Q: The target is MLP-like protein 328 (MLP328) from Arabidopsis thaliana: MATSGTYVTEVPLKGSAEKHYKRWRSENHLFPDAIGHHIQGVTIHDGEWDSHGAIKIWNYTCDGKPEVFKERREIDDENMAVTFRGLEGHVMEQLKVYDVIFQFIQKSPDDIICKITMIWEKQNDDMPEPSNYMKFVKSLAADMDDHVLKA

The starting binder is this nanobody: AVQLQASGGGFVQPGGSLRLSCAASGFTFSDYVMGWFRQAPGKEREFVSAISWSGDSTYYADSVKGRFTISRDNSKNTVYLQMNSLRAEDTATYYCAADEWITYSTPYQYDYWGQGTQVTVSS

Computed backbone of the complex, before any changes:
């Protein structure tokens, strides 16, 4: 029997929710230059950089291990949220469902939060919960903070 | 050592109110999500409420939504549960818990758990 769950956390960020959202929504090509120790590459498999329903491939390092991840994204401009729906990759060997939602919320003129929701289901009962992937995506959001346009 | 000390339980009539407190020590309180869980005799432990580390997001089980309010004071390292309109089915031992994020999976595996405080709702 498969086990499933949801993780929810918040990452405090500075600046503009709209600019942070734009980075995650439309500007994933800037990730390797900004946070290259986490993300070594992002490429378009289908669609455009800013398209709802686009499919992108990520090359990243999690816990010192290089991995690949293919996702279809859903864009929700009203809520400044982007969802990465897992299609293929190393994580999908462990999980049959892996959806990650990044939502950017303006709290004050210079303070925002990134609310991260991870919806997951294991391939089988022997697989670990994806806590290391949750730590990884938290660190991506936190480390990108200094590289979103503030200067 | 990590300690979570729940208090404020007691006997109350249906329709009454109680306020639970959970004082935390041994970790950086403002880095953690706090949650309340409850367990009645012969039943599984169940989720009641959770609050994000900043207090900006709050979550409730459907059975308590609208009656219970979670809050936190990071300057006092304390999380609270205001319980209004109490019912007999709210009778349980209430536990506070702490983790890096809010989890809705079963079993509930939070990093730290308190000893609990008894709430008894009876006429």
């Amino acid at each position: 029997m498969a086990t499933s769950g949801t993780y929810v956390t918040e990452v405090p960020l500075k600046g503009s929710a709209e600019k942070h959202y734009k980075r995650w929504r439309s500007e994933n090509h800037l990730f390797p230059d900004a946070i290259g120790h986490h993300i070594q590459g992002v490429t378009i498999h289908d669609g455009e950089w800013d398209s709802h329903g686009a499919i992108k491939i990520w090359n990243y390092t999690c816990d010192g291990k290089p991995e690949v991840f293919k996702e279809r994204r859903e864009i929700d401009d009203e809520n400044m949220a982007v969802t990465f729906r897992g299609l293929e990759g190393h994580v999908m060997e462990q999980l049959k469902v892996y959806d990650v939602i990044f939502q950017f919320i303006q709290k004050s003129p210079d303070d925002i939060i990134c609310k991260i929701t991870m919806i997951w289901e294991k391939q089988n009962d022997d697989m670990p919960e994806p806590s290391n992937y949750m730590k990884f995506v938290k660190s991506l959001a936190a480390d990108m903070d200094d590289h979103v346009l503030k200067a | 050592a990590v300690q979570l000390q729940a208090s404020g339980g007691g006997f109350v009539q249906p329709g009454g109110s109680l306020r639970l407190s959970c004082a935390a020590s041994g970790f950086t309180f403002s880095d953690y999500v706090m949650g309340w869980f409850r367990q009645a005799p012969g039943k599984e432990r169940e989720f009641v409420s959770a609050i994000s580390w900043s207090g900006d997001s709050t979550y409730y089980a459907d059975s308590v939504k609208g009656r219970f309010t979670i809050s936190r004071d990071n300057s006092k390292n304390t999380v609270y549960l205001q319980m209004n309109s109490l019912r007999a089915e709210d009778t349980a031992t209430y536990y506070c818990a702490a983790d890096e994020w809010i989890t809705y999976s079963t079993p509930y595996q939070y990093d730290y758990w308190g000893q609990g405080t008894q709430v008894t709702v009876s006429s």

A: Every structure and effect described here comes from computational prediction, not measurement.

Q: Numbering sequentially along each chain, binder Val33 in CDR1 and Tyr108 in CDR3 have no steady target contact. Does V33A/Y108K strengthen binding?

A: Yes, predicted binding strengthens, making this the incumbent. Ala33 makes no contact and Lys108 only grazes target Glu129. The benefit may be indirect, as binder Trp53 and Tyr59 now rest against target Glu10 and Val8, respectively.

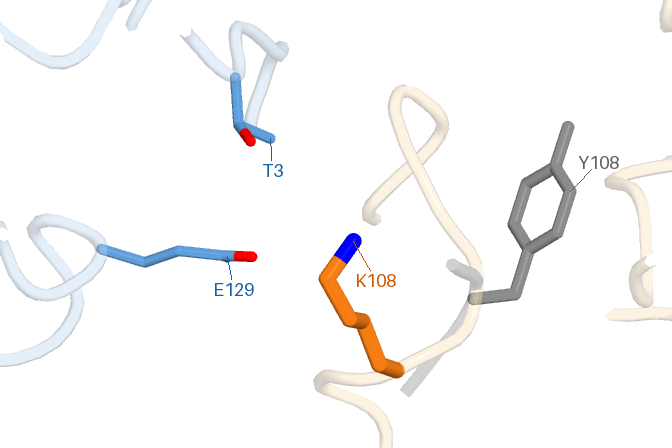
Y108K, with the old side chain gray, the new one orange, and target Thr3 and Glu129 blue. In every panel, a dashed line is a polar contact in that particular model; the text follows the consensus of the predictions, so the two can differ.

Q: Binder Lys108 and Gln109 both brush target Glu129. Is binding lower or higher after K108L/Q109E?

A: Neither; it is predicted to be essentially the same, so the incumbent stays. Leu108 loses contact, while Glu109 hydrogen-bonds to the target's Ala2 backbone but approaches its Glu129. Repulsion and lost packing may offset new bonds.

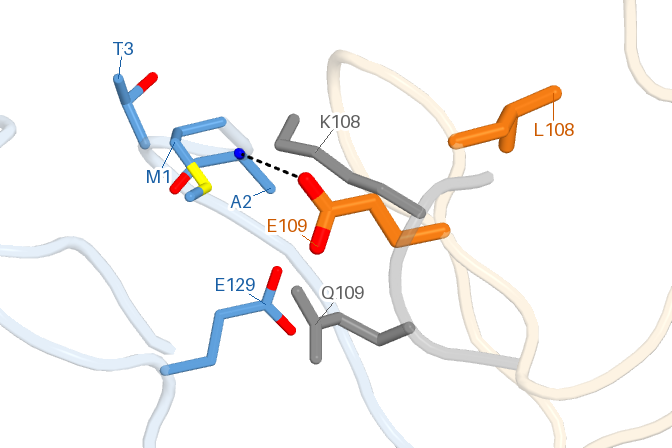
K108L/Q109E with target Met1, Ala2, Thr3 and Glu129.

Q: D31Y/Q109E also replaces binder Asp31, which has no steady contact. Does it bind more poorly than the incumbent, as my colleague thinks?

A: Yes, the prediction agrees. Tyr31 finds no partner, and Glu109 again sits near target Glu129, plausibly repelling it.

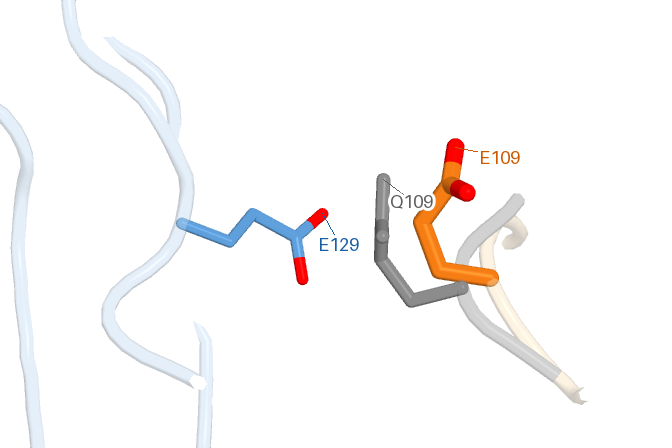
Q109E with target Glu129.

Q: Binder Glu100 in CDR3 skims target Thr9. Does E100D/Q109E strengthen binding?

A: No, modelled binding weakens. Asp100 only grazes target Thr9 and Lys138, while Glu109 presses against target Glu129. Those like charges may hurt, as may binder Trp101 losing contact with target Lys135.

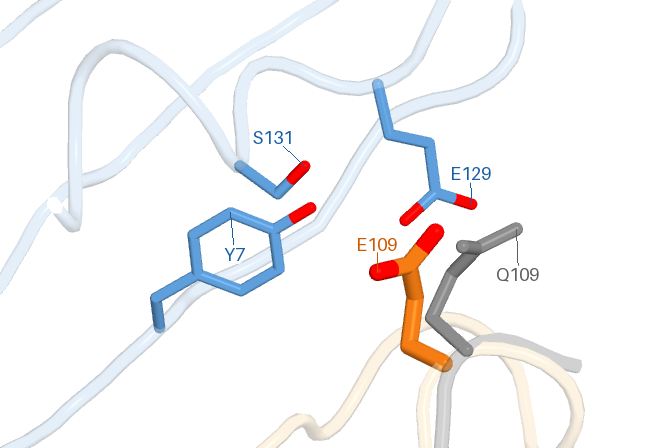
Q109E with target Tyr7, Glu129 and Ser131.

Q: Binder Thr103 in CDR3 lies against target Tyr7. Is binding lower or higher after T103R/Q109E?

A: Probably lower, by the prediction. Arg103 keeps that packing, hydrogen-bonds to target Tyr7 and Ser131, and forms a salt bridge with target Glu129. These look favorable, but binder Glu109 crowding the same glutamate may outweigh them.

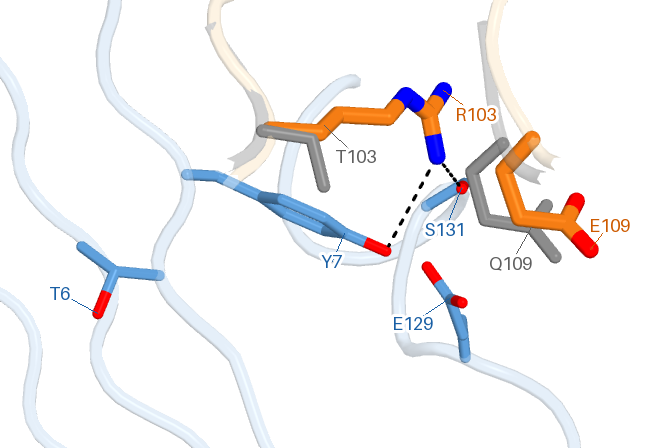
T103R/Q109E with target Tyr7, Glu129 and Ser131.

Q: Binder Ser105 in CDR3 lightly touches target Ser4 and Gly5. My colleague expects S105G/Q109E to bind more poorly than the incumbent. Do you?

A: No, it is predicted to bind more strongly and becomes the incumbent. Gly105 keeps those light contacts, and Glu109 leaves the interface. Binder Thr106 gains a backbone hydrogen bond with target Ser4, and binder Lys108 meets target Tyr7. Glycine's flexibility may help the loop follow the target strand.

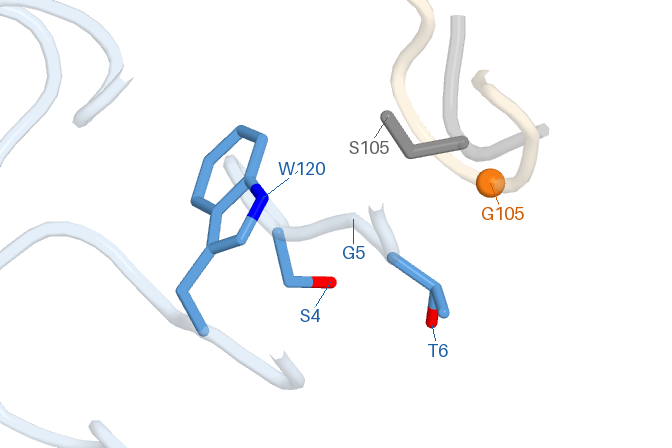
S105G with target Ser4, Gly5, Thr6 and Trp120.

Q: T103S/G105S trims the threonine against target Tyr7 and restores serine beside target Ser4 and Gly5. Does it strengthen binding?

A: No, computed binding weakens. Ser103 still meets target Tyr7, and Ser105 leans on target Gly5. However, binder Tyr104 and Thr106 lose their backbone pairing with target Thr6 and Ser4, suggesting a poorer fit along the strand.

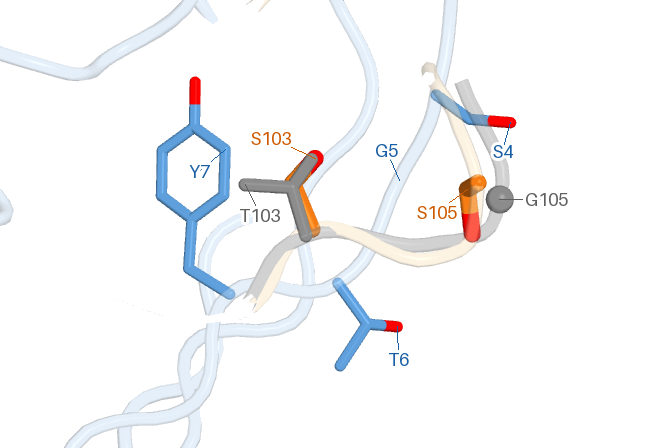
T103S/G105S with target Ser4, Gly5, Thr6 and Tyr7.

Q: Binder Lys108 rests on target Tyr7, with Gly105 skimming the same strand. Is binding lower or higher after G105S/K108R?

A: Far lower, in the prediction. Ser105 contacts target Trp120 and Glu129, while Arg108 forms a salt bridge with that glutamate but nears target Lys122. Repulsion there, plus lost packing by binder Trp53 and Tyr104, may explain the drop.

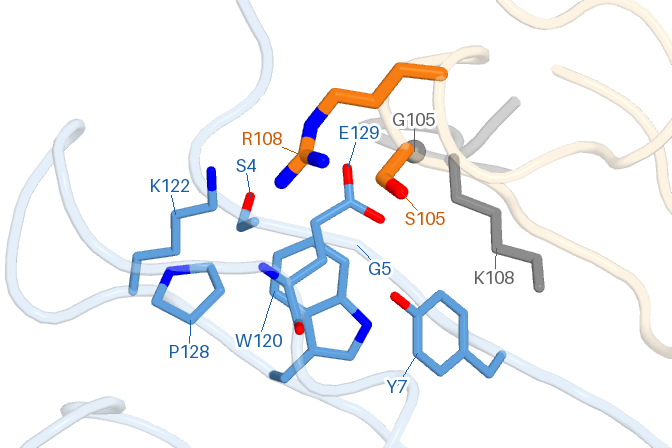
G105S/K108R with target Tyr7, Trp120, Lys122 and Glu129.

Q: Binder Trp101 in CDR3 nestles among target Tyr7, Thr9, Ser131 and Met134, whereas Asp31 and Gly105 touch little or nothing. Is my colleague right that D31E/W101Y/G105S binds more poorly?

A: Yes, predicted binding is far weaker. No reliable binding arrangement emerges, so contacts cannot explain the loss or single out a swap.

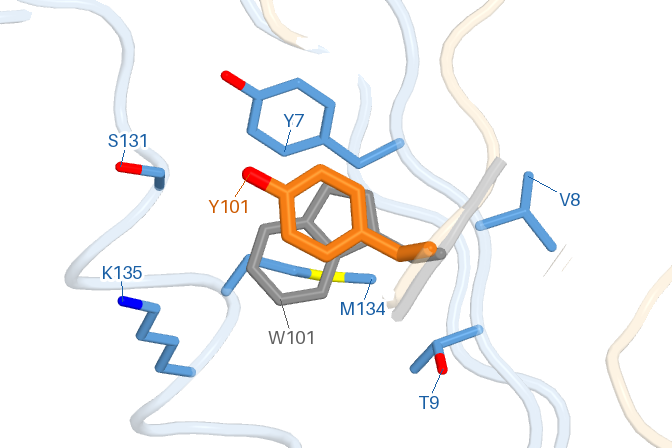
W101Y with target Tyr7, Thr9, Ser131 and Met134.

Q: Binder Thr106, next to Gly105, hydrogen-bonds to the backbone of target Ser4. Does G105S/T106L strengthen binding?

A: No, it is expected to weaken. Ser105 meets target Gly5, Leu106 merely brushes target Ala2 and Ser4, and binder Tyr104 loses its backbone bond. Losing threonine's hydroxyl may matter. Every variant restoring Ser105 also fares worse, though none isolates that swap.

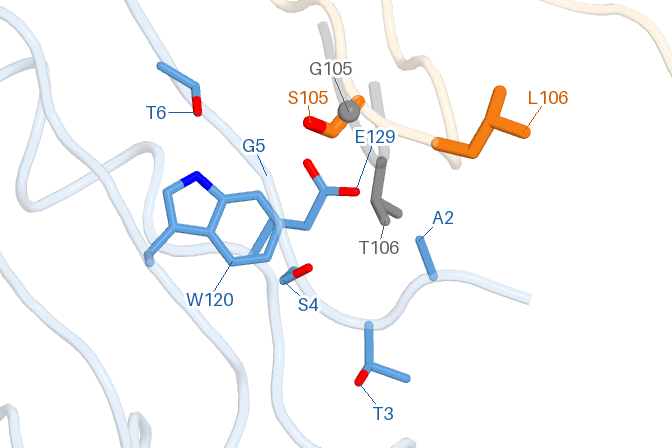
G105S/T106L with target Ala2, Ser4, Gly5 and Thr6.

Q: In the binder, Thr103 touches target Tyr7, Tyr104 target Thr6 and Val8, and Thr106 target Ser4, while Pro107 grazes target Glu129. Is binding lower or higher after T103R/Y104L/T106S/P107W?

A: Higher, as modelled, and this becomes the incumbent. Arg103 keeps target Tyr7 and adds a salt bridge to target Glu129. Ser106 hydrogen-bonds to that glutamate and lies against target Trp120. Leu104 retains the backbone bond to target Thr6, and Trp107 has no steady contact. Giving the glutamate complementary partners plausibly helps, but the swaps share the credit.

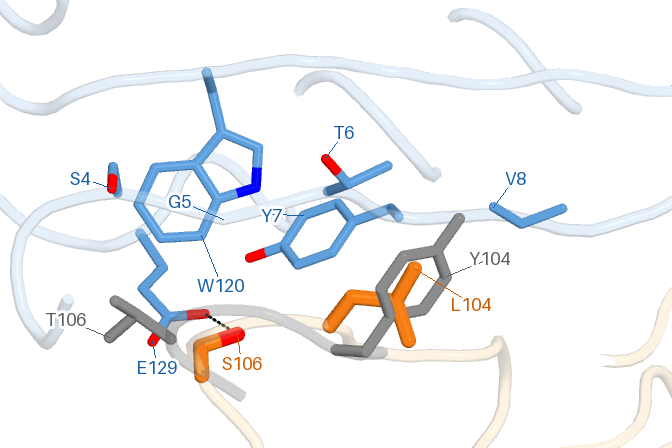
Y104L/T106S with target Ser4, Thr6, Val8, Trp120 and Glu129.

Q: Binder Trp53 in CDR2 bonds to the target's Glu10 backbone and covers its Glu10, Pro12 and Ile113. Binder Ile102 pairs with target Val8, and Ser106 meets target Trp120 and Glu129. Does W53L/I102V/S106N bind more poorly, as my colleague suspects?

A: Yes, predicted binding falls. Val102 and Asn106 preserve their predecessors' contacts, but Leu53 hardly reaches target Thr9 and Glu10. Losing tryptophan's broad ring and hydrogen bond is the likeliest cause.

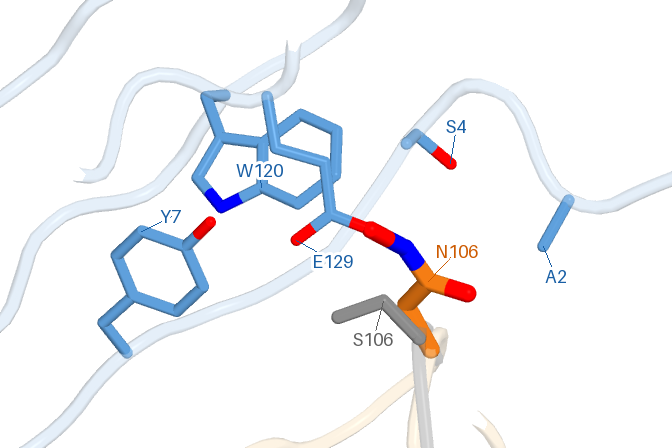
S106N with target Ser4, Trp120 and Glu129.

Q: Binder Ser57 in CDR2 hydrogen-bonds to target Glu10, and binder Glu109 is again near target Glu129. The binder's Ser30, Asp31 and Lys108 lack steady contacts. Does S30D/D31E/S57T/K108D/E109Q strengthen binding?

A: Yes, slightly, in the prediction, giving a new incumbent. Thr57 keeps the hydrogen bond, while Asp30 and Glu31 stay clear. Gln109 removes a negative charge near target Glu129, but Asp108 adds one, so the contacts leave the gain unexplained.

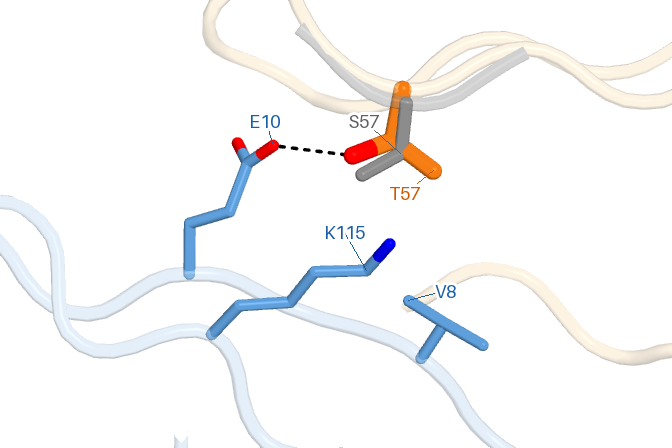
S57T with target Val8, Glu10 and Lys115.

Q: Binder Trp107 and Asp111 in CDR3 make no lasting target contact. Is binding lower or higher after W107Y/D111E?

A: Slightly higher, as computed, so both swaps carry forward. Neither new residue engages the target, and the contacts offer no reason.

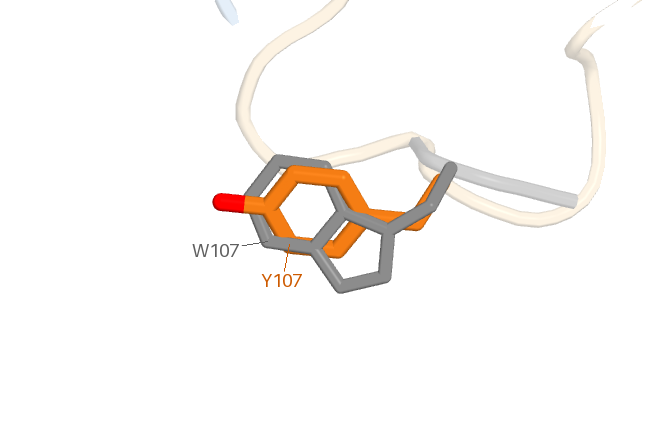
W107Y, with no target residue close enough to draw.

Q: Binder Trp101 now lies against target Tyr7, Ser131, Met134, Lys135 and Lys138. My colleague thinks W101Y alone binds more poorly than the incumbent. What is your opinion?

A: The prediction supports your colleague. Tyr101 touches target Tyr7, Thr9 and Met134 and hydrogen-bonds to target Ser131, but misses both lysines. The larger tryptophan probably spans strand and helix better, and it stays.

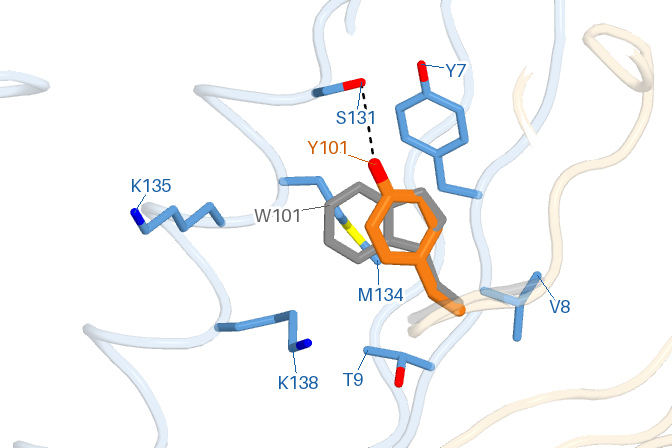
W101Y with target Tyr7, Thr9, Ser131, Met134, Lys135 and Lys138.

Q: Which design is best overall?

A: The incumbent after W107Y/D111E, which has a confidently modelled interface and far stronger predicted binding than the start: AVQLQASGGGFVQPGGSLRLSCAASGFTFDEYAMGWFRQAPGKEREFVSAISWSGDTTYYADSVKGRFTISRDNSKNTVYLQMNSLRAEDTATYYCAADEWIRLGSYDQYEYWGQGTQVTVSS

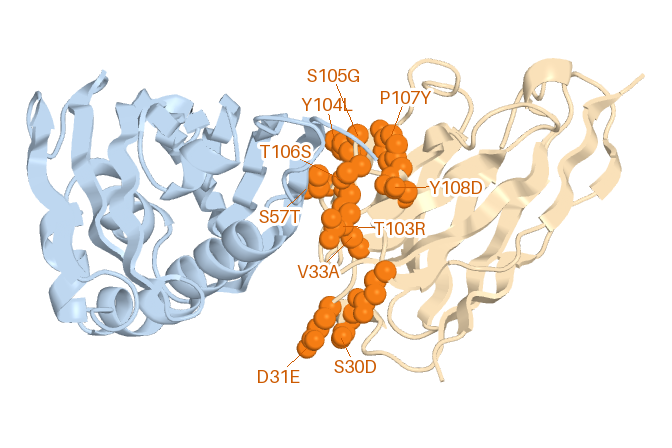
The final complex, with the target pale blue, the binder pale orange, and side chains that differ from the start as orange spheres.

Q: What does this target want from a binder?

A: The predictions favor a CDR3 that follows the target strand, with binder positions 102 and 104 pairing backbones with target Val8 and Thr6 and supplying hydrophobic side chains. They favor tryptophan at binder position 101, the only swap tested alone, and probably at 53, over target Glu10 and Pro12. Small hydroxyl side chains at binder positions 52, 54 and 57 hydrogen-bond to target Glu10.

From combined swaps, they also appear to favor the binder's flexible Gly105, with positive Arg103 and small, polar Ser106 facing target Glu129. They suggest avoiding smaller replacements for either tryptophan, or changes that break backbone pairing with target Thr6. Negative charge near target Glu129 deserves caution, especially at binder position 109, although some improved designs tolerate it there or at 108.